The target is Cupin, from the Rhizobium/Agrobacterium group: MTADLKTVQLPIANNPGYDALQIVMLDSSNVSTHTVGASASTHVCHPSTDIVEIHVGGDTGILIGNGSVSTDAQMLDLPPGVHFYGLPDGLKTLVWKAIADDTVVKILEVR

The starting antibody Fv, with heavy (HC) and light (LC) chains each numbered sequentially: VH: EVKLVESGGGLVKPGGSLKLSCTASGITISEYRMSWVRQIPEKRLEWVASISIKGDINYPDSVKGRFTISRDNVRNILYLQMSSLRSEDTALYYCARSRIFSYWGQGTLVTVSS VL: DIVMTQAAFSNPVTLGTSASISCRSTKSLEDDDGNNRLYWYLQKPGQSPQLLIYQATRRASGVPDRFSSSGSGTDFTLRISRVEAEDVGVYYCAQGITNLYTFGGGTKLEIK

Predicted starting complex, target first:
């Protein structure tokens, strides 16, 4: 049975608190910063990216989806804070829009 | 903790100028839309200036041409330069963050009087 | 140019009962995605305004669920269930459908 479930383990270092510290320590070249506006836009991740760590700034959050999602009902509400998602092979495009105000989003792509 | 502290208010004669400052800590102001909102003596609120993350600036007609919003991203300070002041500009001036005005400072009082 | 209209006073309420505060705009606040760009604020005596509701129906962080808001287009209502003494103050609505924000005149909530 192939795995129908995309379970993605967060990047781990051999220390306590490893999710946040490892990502910071691994990464300036794999971090990008985006201003997410009221219109849906896309971020195309590197084809080898397995995991994204998404830092949503601001006060109100964003809506996020994959592929060419165009309706709010097909998107997830991502509040301000840190979020992790796995990206399946062949599906490396994020679609996003701001809920209430332009929102700074930082993404770490873990390959 | 987020903290917005306004300063630079005071008494000024009509036609005069003042420069207000809003010093921010606990946030990076370049990551938010920042605004000035004033509260007129009858408790009425009036938005007077905004600057977006990308630097786009908006004013209402009541202050356009007389007020200038700016920011110093290194010092994390928002400014409001006010000129050609009128008695109608007398108010408590707040800085506020984001389009929804999610957090407000405590305000600095500007009094325009002969 | 969008005018926001509120009554200056609510009817005084008994603690523990519900209150409603109305806000009307001269133009629709509904954006192209169907979201209403209406905000509610409370200014308690001696304090700066604090955000209660944004996008007409979303509670800001830390706001109790006894605050709710309804309406669309041009007519909006803030409801406060089980009014508490700390709810005393002036309630403002505001619109952000464009980058030219305007506020209502405020509605004072009083306890009997």
């Amino acid at each position: 049975m192939t795995a129908d479930l995309k379970t993605v383990q967060l990047p781990i270092a051999n220390n306590p608190g490893y999710d946040a510290l490892q990502i910071v320590m691994l990464d300036s070249s794999n971090v990008s910063t985006h201003t997410v506006g009221a219109s849906a836009s896309t971020h195309v991740c590197h084809p080898s990216t397995d995991i994204v760590e998404i830092h949503v700034g601001g006060d109100t959050g964003i809506l996020i989806g994959n592929g060419s999602v165009s309706t709010d009902a097909q998107m997830l509400d991502l509040p301000p804070g840190v979020h992790f998602y796995g990206l399946p092979d062949g599906l490396k495009t994020l679609v996003w829009k701001a809920i209430a105000d332009d929102t700074v989003v930082k993404i770490l792509e873990v390959r | 903790e987020v903290k917005l502290v306004e300063s630079g208010g005071g008494l000024v004669k009509p036609g005069g100028s003042l420069k207000l400052s809003c010093t921010a800590s606990g946030i990076t102001i370049s990551e938010y839309r920042m605004s000035w909102v004033r509260q007129i003596p009858e408790k009425r609120l009036e938005w007077v200036a905004s600057i977006s993350i990308k630097g786009d600036i908006n004013y209402p007609d009541s202050v356009k041409g007389r007020f200038t919003i700016s920011r110093d991203n290194v010092r994390n300070i928002l400014y409001l330069q006010m000129s050609s002041l009128r008695s109608e500009d007398t108010a408590l001036y707040y800085c506020a963050r984001s389009r929804i005005f999610s957090y407000w400072g405590q305000g600095t009082l500007v009094t325009v009087s002969s | 140019d969008i005018v926001m209209t509120q009554a200056a006073f609510s009817n005084p309420v008994t603690l523990g009962t519900s209150a409603s505060i109305s806000c009307r705009s001269t133009k629709s606040l509904e954006d192209d995605d169907g979201n209403n760009r209406l905000y509610w604020y409370l200014q308690k005596p001696g304090q700066s305004p604090q955000l209660l509701i944004y996008q007409a129906t979303r509670r800001a962080s830390g706001v109790p669920d006894r605050f709710s808001s309804s309406g669309s287009g041009t007519d909006f209502t803030l409801r406060i269930s089980r009014v508490e003494a700390e709810d005393v103050g002036v309630y403002y609505c505001a619109q952000g459908i464009t980058n030219l924000y305007t506020f209502g005149g405020g509605t004072k909530l009083e306890i009997k």

All structures and binding changes described here are computational predictions, not experimental observations.

## Design 1

HC Arg97 to Tyr replaces a CDR-H3 residue that forms a salt bridge with target Asp59. Is binding enhanced by this replacement?

Prediction: No, diminished. The starting design remains the incumbent. The variant cannot be placed reliably on the target, but a neutral tyrosine would forfeit the charge pairing, which probably explains the loss.

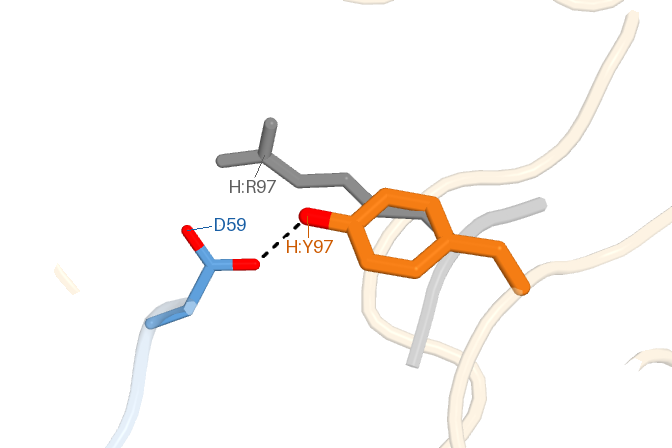
HC Arg97 to Tyr beside target Asp59, with the old side chain gray, the new one orange and the target blue. In every panel, a dashed line is a polar contact in that particular model; the description keeps to bonds found in a majority of the models.

## Design 2

HC Ile53 to Val is paired with HC Arg97 to Val. The isoleucine, in CDR-H2, rests against target Thr35, Asp102 and Val104, while the arginine pairs with target Asp59. Does binding get worse or better?

Prediction: Worse, most likely. HC Val53 reaches only target Asp102, and HC Val97 makes no lasting contact. Reduced packing and the missing salt bridge could both contribute, and neither replacement is kept.

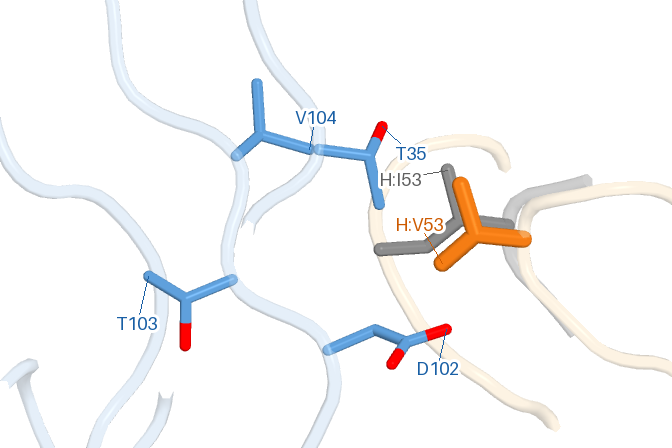
HC Ile53 to Val near target Thr35, Asp102 and Val104.

## Design 3

LC Tyr54 to Met changes a framework residue lying against target Thr60 and Ala100. Which direction does binding move?

Prediction: Downward, so the tyrosine stays. No dependable binding arrangement emerges. A flexible methionine may cover these small target residues less well than a flat, rigid ring.

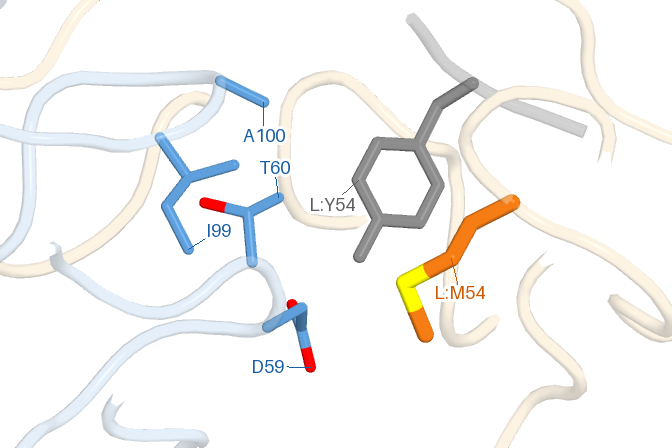
LC Tyr54 to Met near target Thr60, Ile99 and Ala100.

## Design 4

HC Tyr32 to Asn comes with HC Ile53 to Gly. The CDR-H1 tyrosine covers target Gly58, and the isoleucine meets target Thr35, Asp102 and Val104. Would this design be preferred over the incumbent?

Prediction: No, the incumbent is expected to bind far better. The new contacts are uncertain. Both replacements remove nonpolar surface, and glycine may also loosen its loop, but their effects cannot be separated.

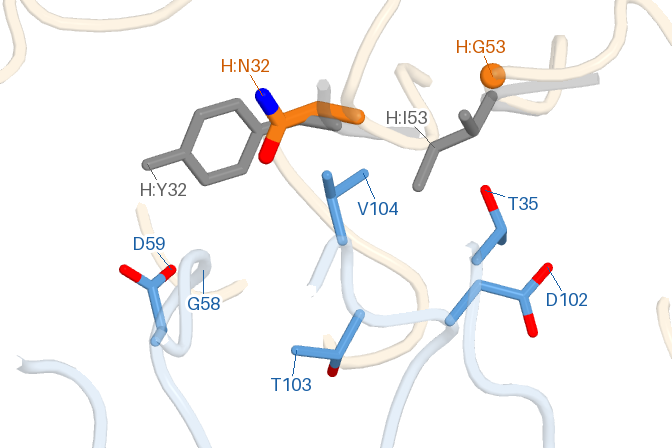
HC Tyr32 to Asn and HC Ile53 to Gly, with target Thr35, Gly58, Asp102 and Val104.

## Design 5

HC Ser98 to Arg replaces a CDR-H3 residue that hydrogen-bonds to target Asp59. Is this design expected to keep, gain or lose binding?

Prediction: Likely to lose a great deal, and the incumbent stands. The variant has no trustworthy modelled position. Although the nearby target aspartates could attract a positive charge, arginine may simply be too large for this spot.

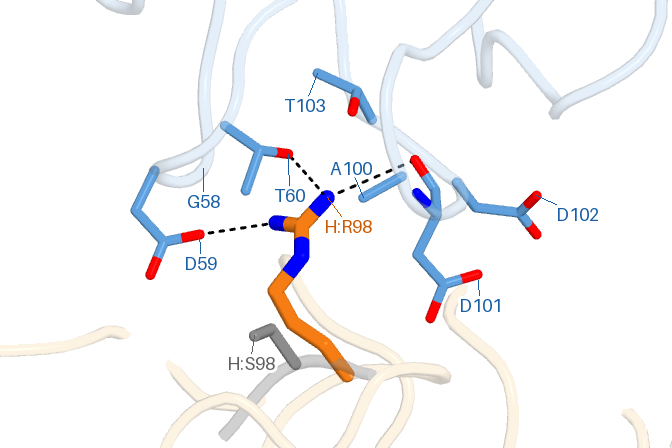
HC Ser98 to Arg among target Asp59, Thr60 and Asp101.

## Design 6

HC Tyr32 to Lys exchanges the ring over target Gly58 for a flexible, charged chain. What happens to binding?

Prediction: It likely goes down sharply, so the replacement is dropped. Its contacts cannot be assigned with confidence. Glycine leaves the target backbone open to close packing, and putting a charge there may carry a cost in shedding water.

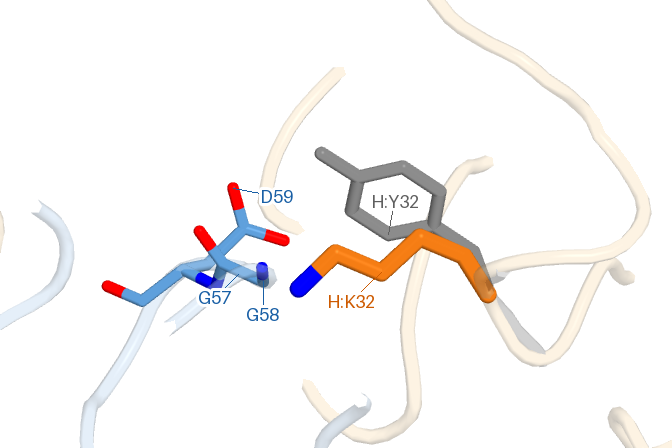
HC Tyr32 to Lys, overlaid on the incumbent's pose, with target Gly57, Gly58 and Asp59.

## Design 7

HC Tyr32 to His substitutes a smaller ring for the one covering target Gly58. Is binding enhanced?

Prediction: No, essentially unaltered, and the incumbent is retained. Histidine only grazes target Gly58, and HC Ser98 loses its hydrogen bond to target Asp59. A mostly neutral ring seems an adequate substitute, and that hydrogen bond may be worth little.

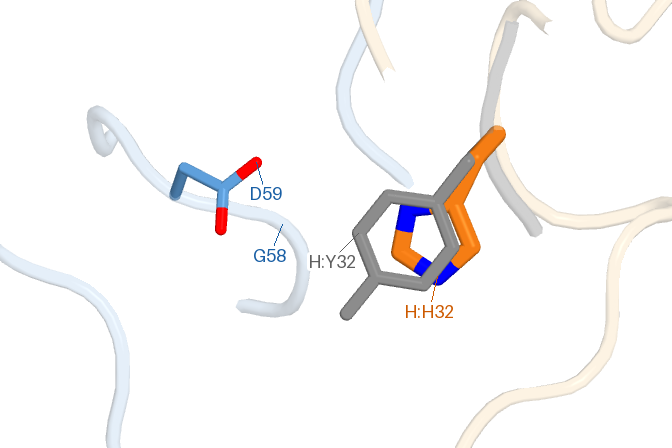
HC Tyr32 to His beside target Gly58 and Asp59.

## Design 8

HC Tyr32 to Arg puts a flat, charged group in place of the ring on target Gly58. Does binding get worse or better?

Prediction: Much worse, most likely, so tyrosine stays. No reliable complex is obtained. Taken with lysine, this suggests that long, positive side chains suit the position poorly, even with target Asp59 nearby.

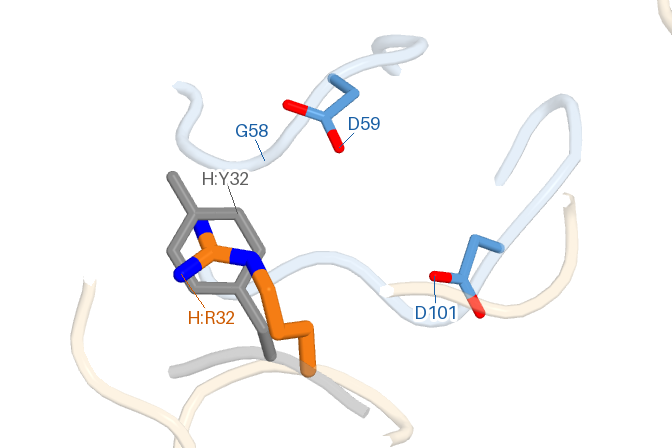
HC Tyr32 to Arg near target Gly58, Asp59 and Asp101.

## Design 9

HC Ser98 to Gly removes the side chain of a residue hydrogen-bonded to target Asp59. Which direction does binding move?

Prediction: Upward, and this design becomes the incumbent. Glycine just brushes target Asp101. LC Gln55 gains packing against target Ile99, while HC Arg33 loses its salt bridge to target Asp101. These contacts do not readily explain the gain; less bulk or a freer backbone may let CDR-H3 settle better.

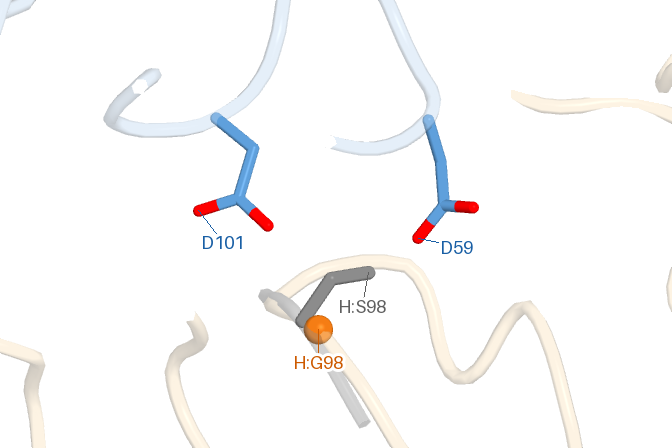
HC Ser98 to Gly with target Asp59 and Asp101.

## Design 10

HC Arg99 to Tyr alters a CDR-H3 residue that holds target Asp101 through packing, a backbone hydrogen bond and a salt bridge. Would this design be preferred over the incumbent?

Prediction: No; neither is expected to bind better, so arginine stays. Tyrosine keeps only the packing. Elsewhere, HC Arg33 and HC Lys54 gain salt bridges to target Asp101 and Asp102, respectively. LC Arg37 takes over from LC Tyr54 against target Ala100, and LC Gln55 loses its packing with target Ile99. The gains and losses plausibly cancel.

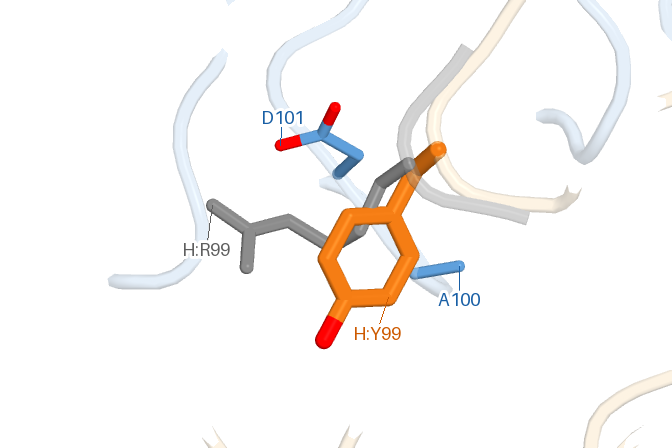
HC Arg99 to Tyr beside target Ala100 and Asp101.

## Design 11

HC Tyr32 to Leu accompanies LC Gln55 to Met. The tyrosine covers target Gly58; the CDR-L2 glutamine hydrogen-bonds to the backbone of target Ile99 and lies against both it and Ala100. Is this design expected to keep, gain or lose binding?

Prediction: Likely to keep it, and neither replacement is adopted. Leucine skims target Gly58, Asp59 and Asp101, while methionine retains only the packing with target Ala100. Unless the two changes offset each other, neither the ring nor the hydrogen bond appears essential.

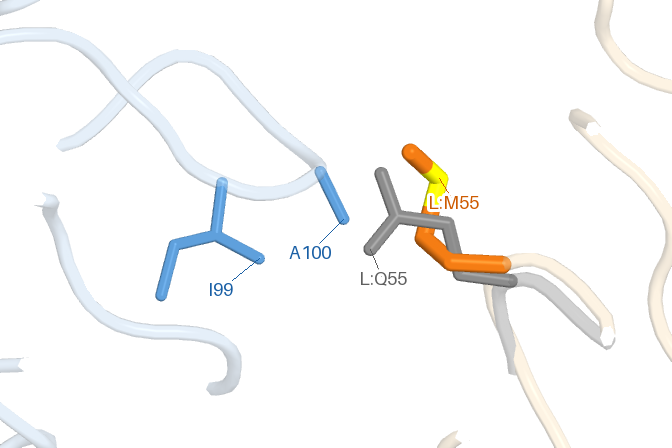
LC Gln55 to Met beside target Ile99 and Ala100.

## Design 12

HC Ser102 to Gly trims a CDR-H3 residue that sits against target Asp59 and hydrogen-bonds to it. What happens to binding?

Prediction: It likely goes down, and serine is retained. Glycine makes no persistent contact. This serine's small hydroxyl probably helps HC Arg97 satisfy the target carboxylate.

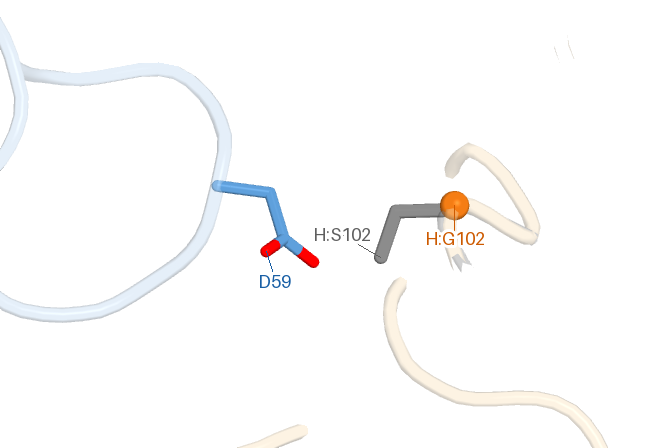
HC Ser102 to Gly beside target Asp59.

## Design 13

LC Asp33 to Tyr replaces a CDR-L1 residue that forms a salt bridge with target Lys97 but lies near the like-charged target Asp72. Is binding enhanced?

Prediction: No, diminished, so aspartate stays. Tyrosine leans on target Ala38 and Ser39 and hydrogen-bonds to the latter, while LC Gln55 loses packing with target Ile99. The salt bridge may be worth more than the new contacts and the relief from repulsion together.

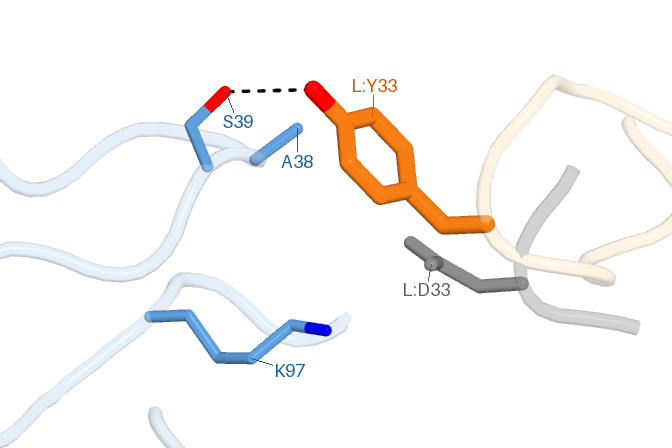
LC Asp33 to Tyr with target Ala38, Ser39 and Lys97.

## Design 14

LC Tyr54 to Leu swaps the ring spanning target Thr60 and Ala100 for a branched side chain. Does binding get worse or better?

Prediction: Worse, most likely, leaving the incumbent in place. Leucine reaches only target Thr60, and HC Glu31 loses its packing against target Val104. Since methionine also falls short, the ring's shape and reach seem to matter beyond hydrophobicity.

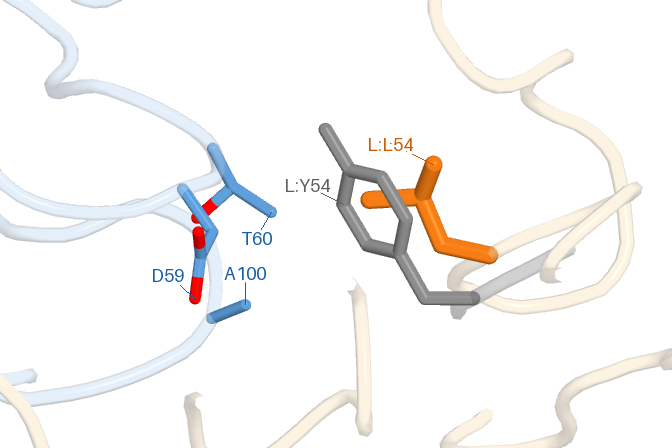
LC Tyr54 to Leu near target Asp59, Thr60 and Ala100.

## Design 15

HC Gly98 to Lys adds a long side chain where glycine lightly meets target Asp101. Which direction does binding move?

Prediction: Steeply downward, so glycine stays. The bound arrangement is uncertain. With glycine ahead of serine, and both arginine and lysine far behind, lack of room is the simplest interpretation.

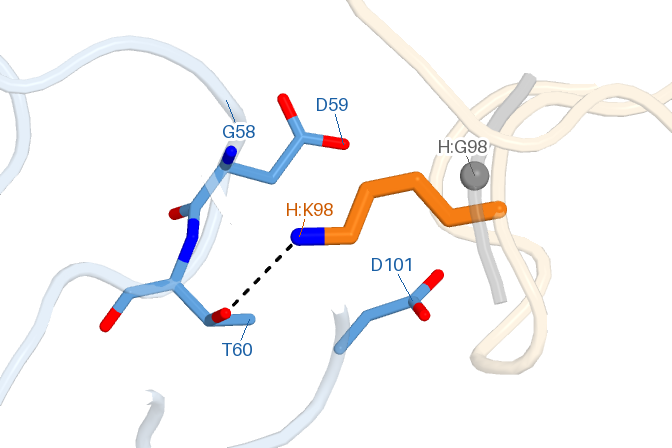
HC Gly98 to Lys among target Gly58, Asp59, Thr60 and Asp101.

## Design 16

HC Lys54 to Gln, in CDR-H2, comes with LC Leu29 to Val, in CDR-L1. Neither old residue consistently touches the target in the incumbent. Would this design be preferred?

Prediction: Yes, it is expected to bind better, and both replacements enter the incumbent. Glutamine grazes target Thr35 and Asp102, while valine has no lasting contact. LC Asp33 is no longer close to target Asp72, and LC Gln55 loses packing with target Ala100. Reduced repulsion between the aspartates may help, but neither replacement can be credited alone.

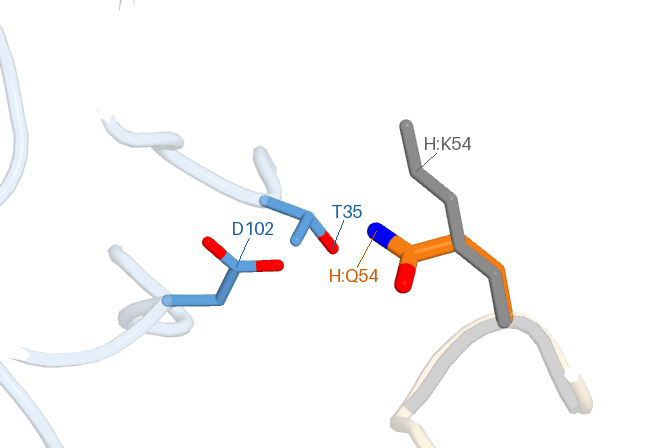
HC Lys54 to Gln near target Thr35 and Asp102.

## Design 17

HC Arg99 to Tyr is made in the new incumbent, where arginine has packing and a backbone hydrogen bond with target Asp101, but no salt bridge. Is this design expected to keep, gain or lose binding?

Prediction: Likely to lose binding, so arginine remains. Tyrosine preserves both contacts and LC Gln55 regains target Ala100, but HC Ile100 loses its packing against target Thr60. That loss may explain why a previously neutral replacement now carries a cost.

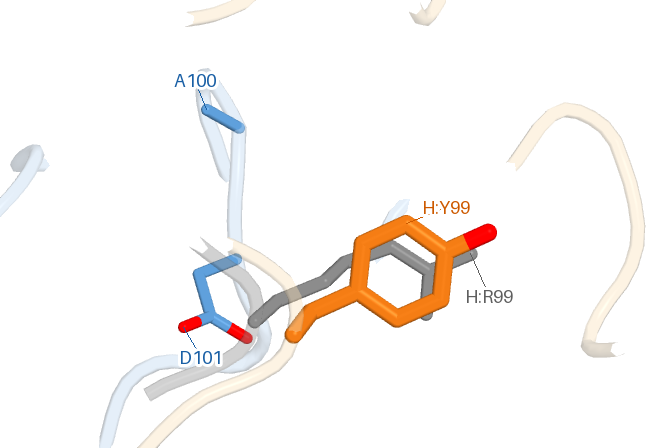
HC Arg99 to Tyr with target Ala100 and Asp101.

## Design 18

LC Arg37 to Trp changes a CDR-L1 residue that now only brushes target Ile99 and Ala100. What happens to binding?

Prediction: It likely goes up, and the replacement is kept. Tryptophan settles against target Ala100. Its broad ring probably covers this nonpolar spot better than a mobile, charged arginine.

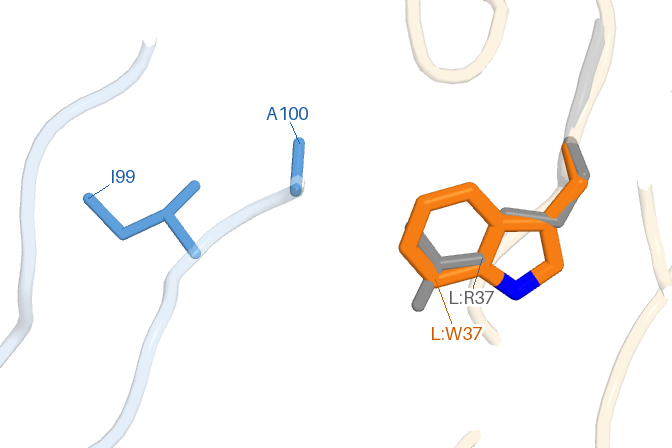
LC Arg37 to Trp beside target Ile99 and Ala100.

## What the predictions favor

Design 18 is the best overall, carrying HC Lys54 to Gln, HC Ser98 to Gly, LC Leu29 to Val and LC Arg37 to Trp. It is predicted to bind far better than the start, with moderate confidence in its modelled interface.

Its sequence: VH: EVKLVESGGGLVKPGGSLKLSCTASGITISEYRMSWVRQIPEKRLEWVASISIQGDINYPDSVKGRFTISRDNVRNILYLQMSSLRSEDTALYYCARGRIFSYWGQGTLVTVSS VL: DIVMTQAAFSNPVTLGTSASISCRSTKSVEDDDGNNWLYWYLQKPGQSPQLLIYQATRRASGVPDRFSSSGSGTDFTLRISRVEAEDVGVYYCAQGITNLYTFGGGTKLEIK

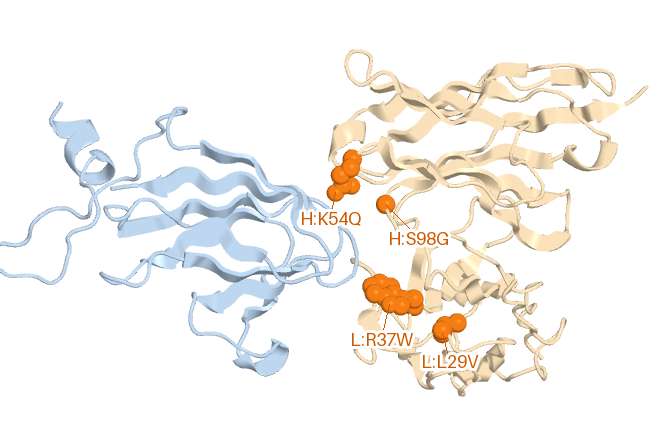
The whole final complex, with the target pale blue, the binder pale orange and side chains that differ from the start as orange spheres.

The predictions favor a binder that grips the target loops at Gly58 to Thr60 and Ile99 to Asp102. Target Asp59 is best served by a positive charge at HC Arg97 and a small hydroxyl at HC Ser102. HC Arg99 engages target Asp101, and HC Ile100 covers target Thr60. LC Arg58 pairs with target Asp77, though no replacement tests it.

Around these contacts, shaped nonpolar surfaces are favored: the rings of LC Tyr54 and LC Trp37 over target Ala100, and probably the full length of HC Ile53 against target Thr35 and Val104. Over target Gly58, HC position 32 accepts tyrosine, histidine and apparently leucine. HC position 98 does best as glycine.

Above all, the predictions argue against lysine or arginine at HC positions 32 and 98, however acidic the neighboring target surface. They also discourage removing HC Arg97 or HC Ser102, giving up the ring of LC Tyr54, or exchanging LC Asp33 for tyrosine.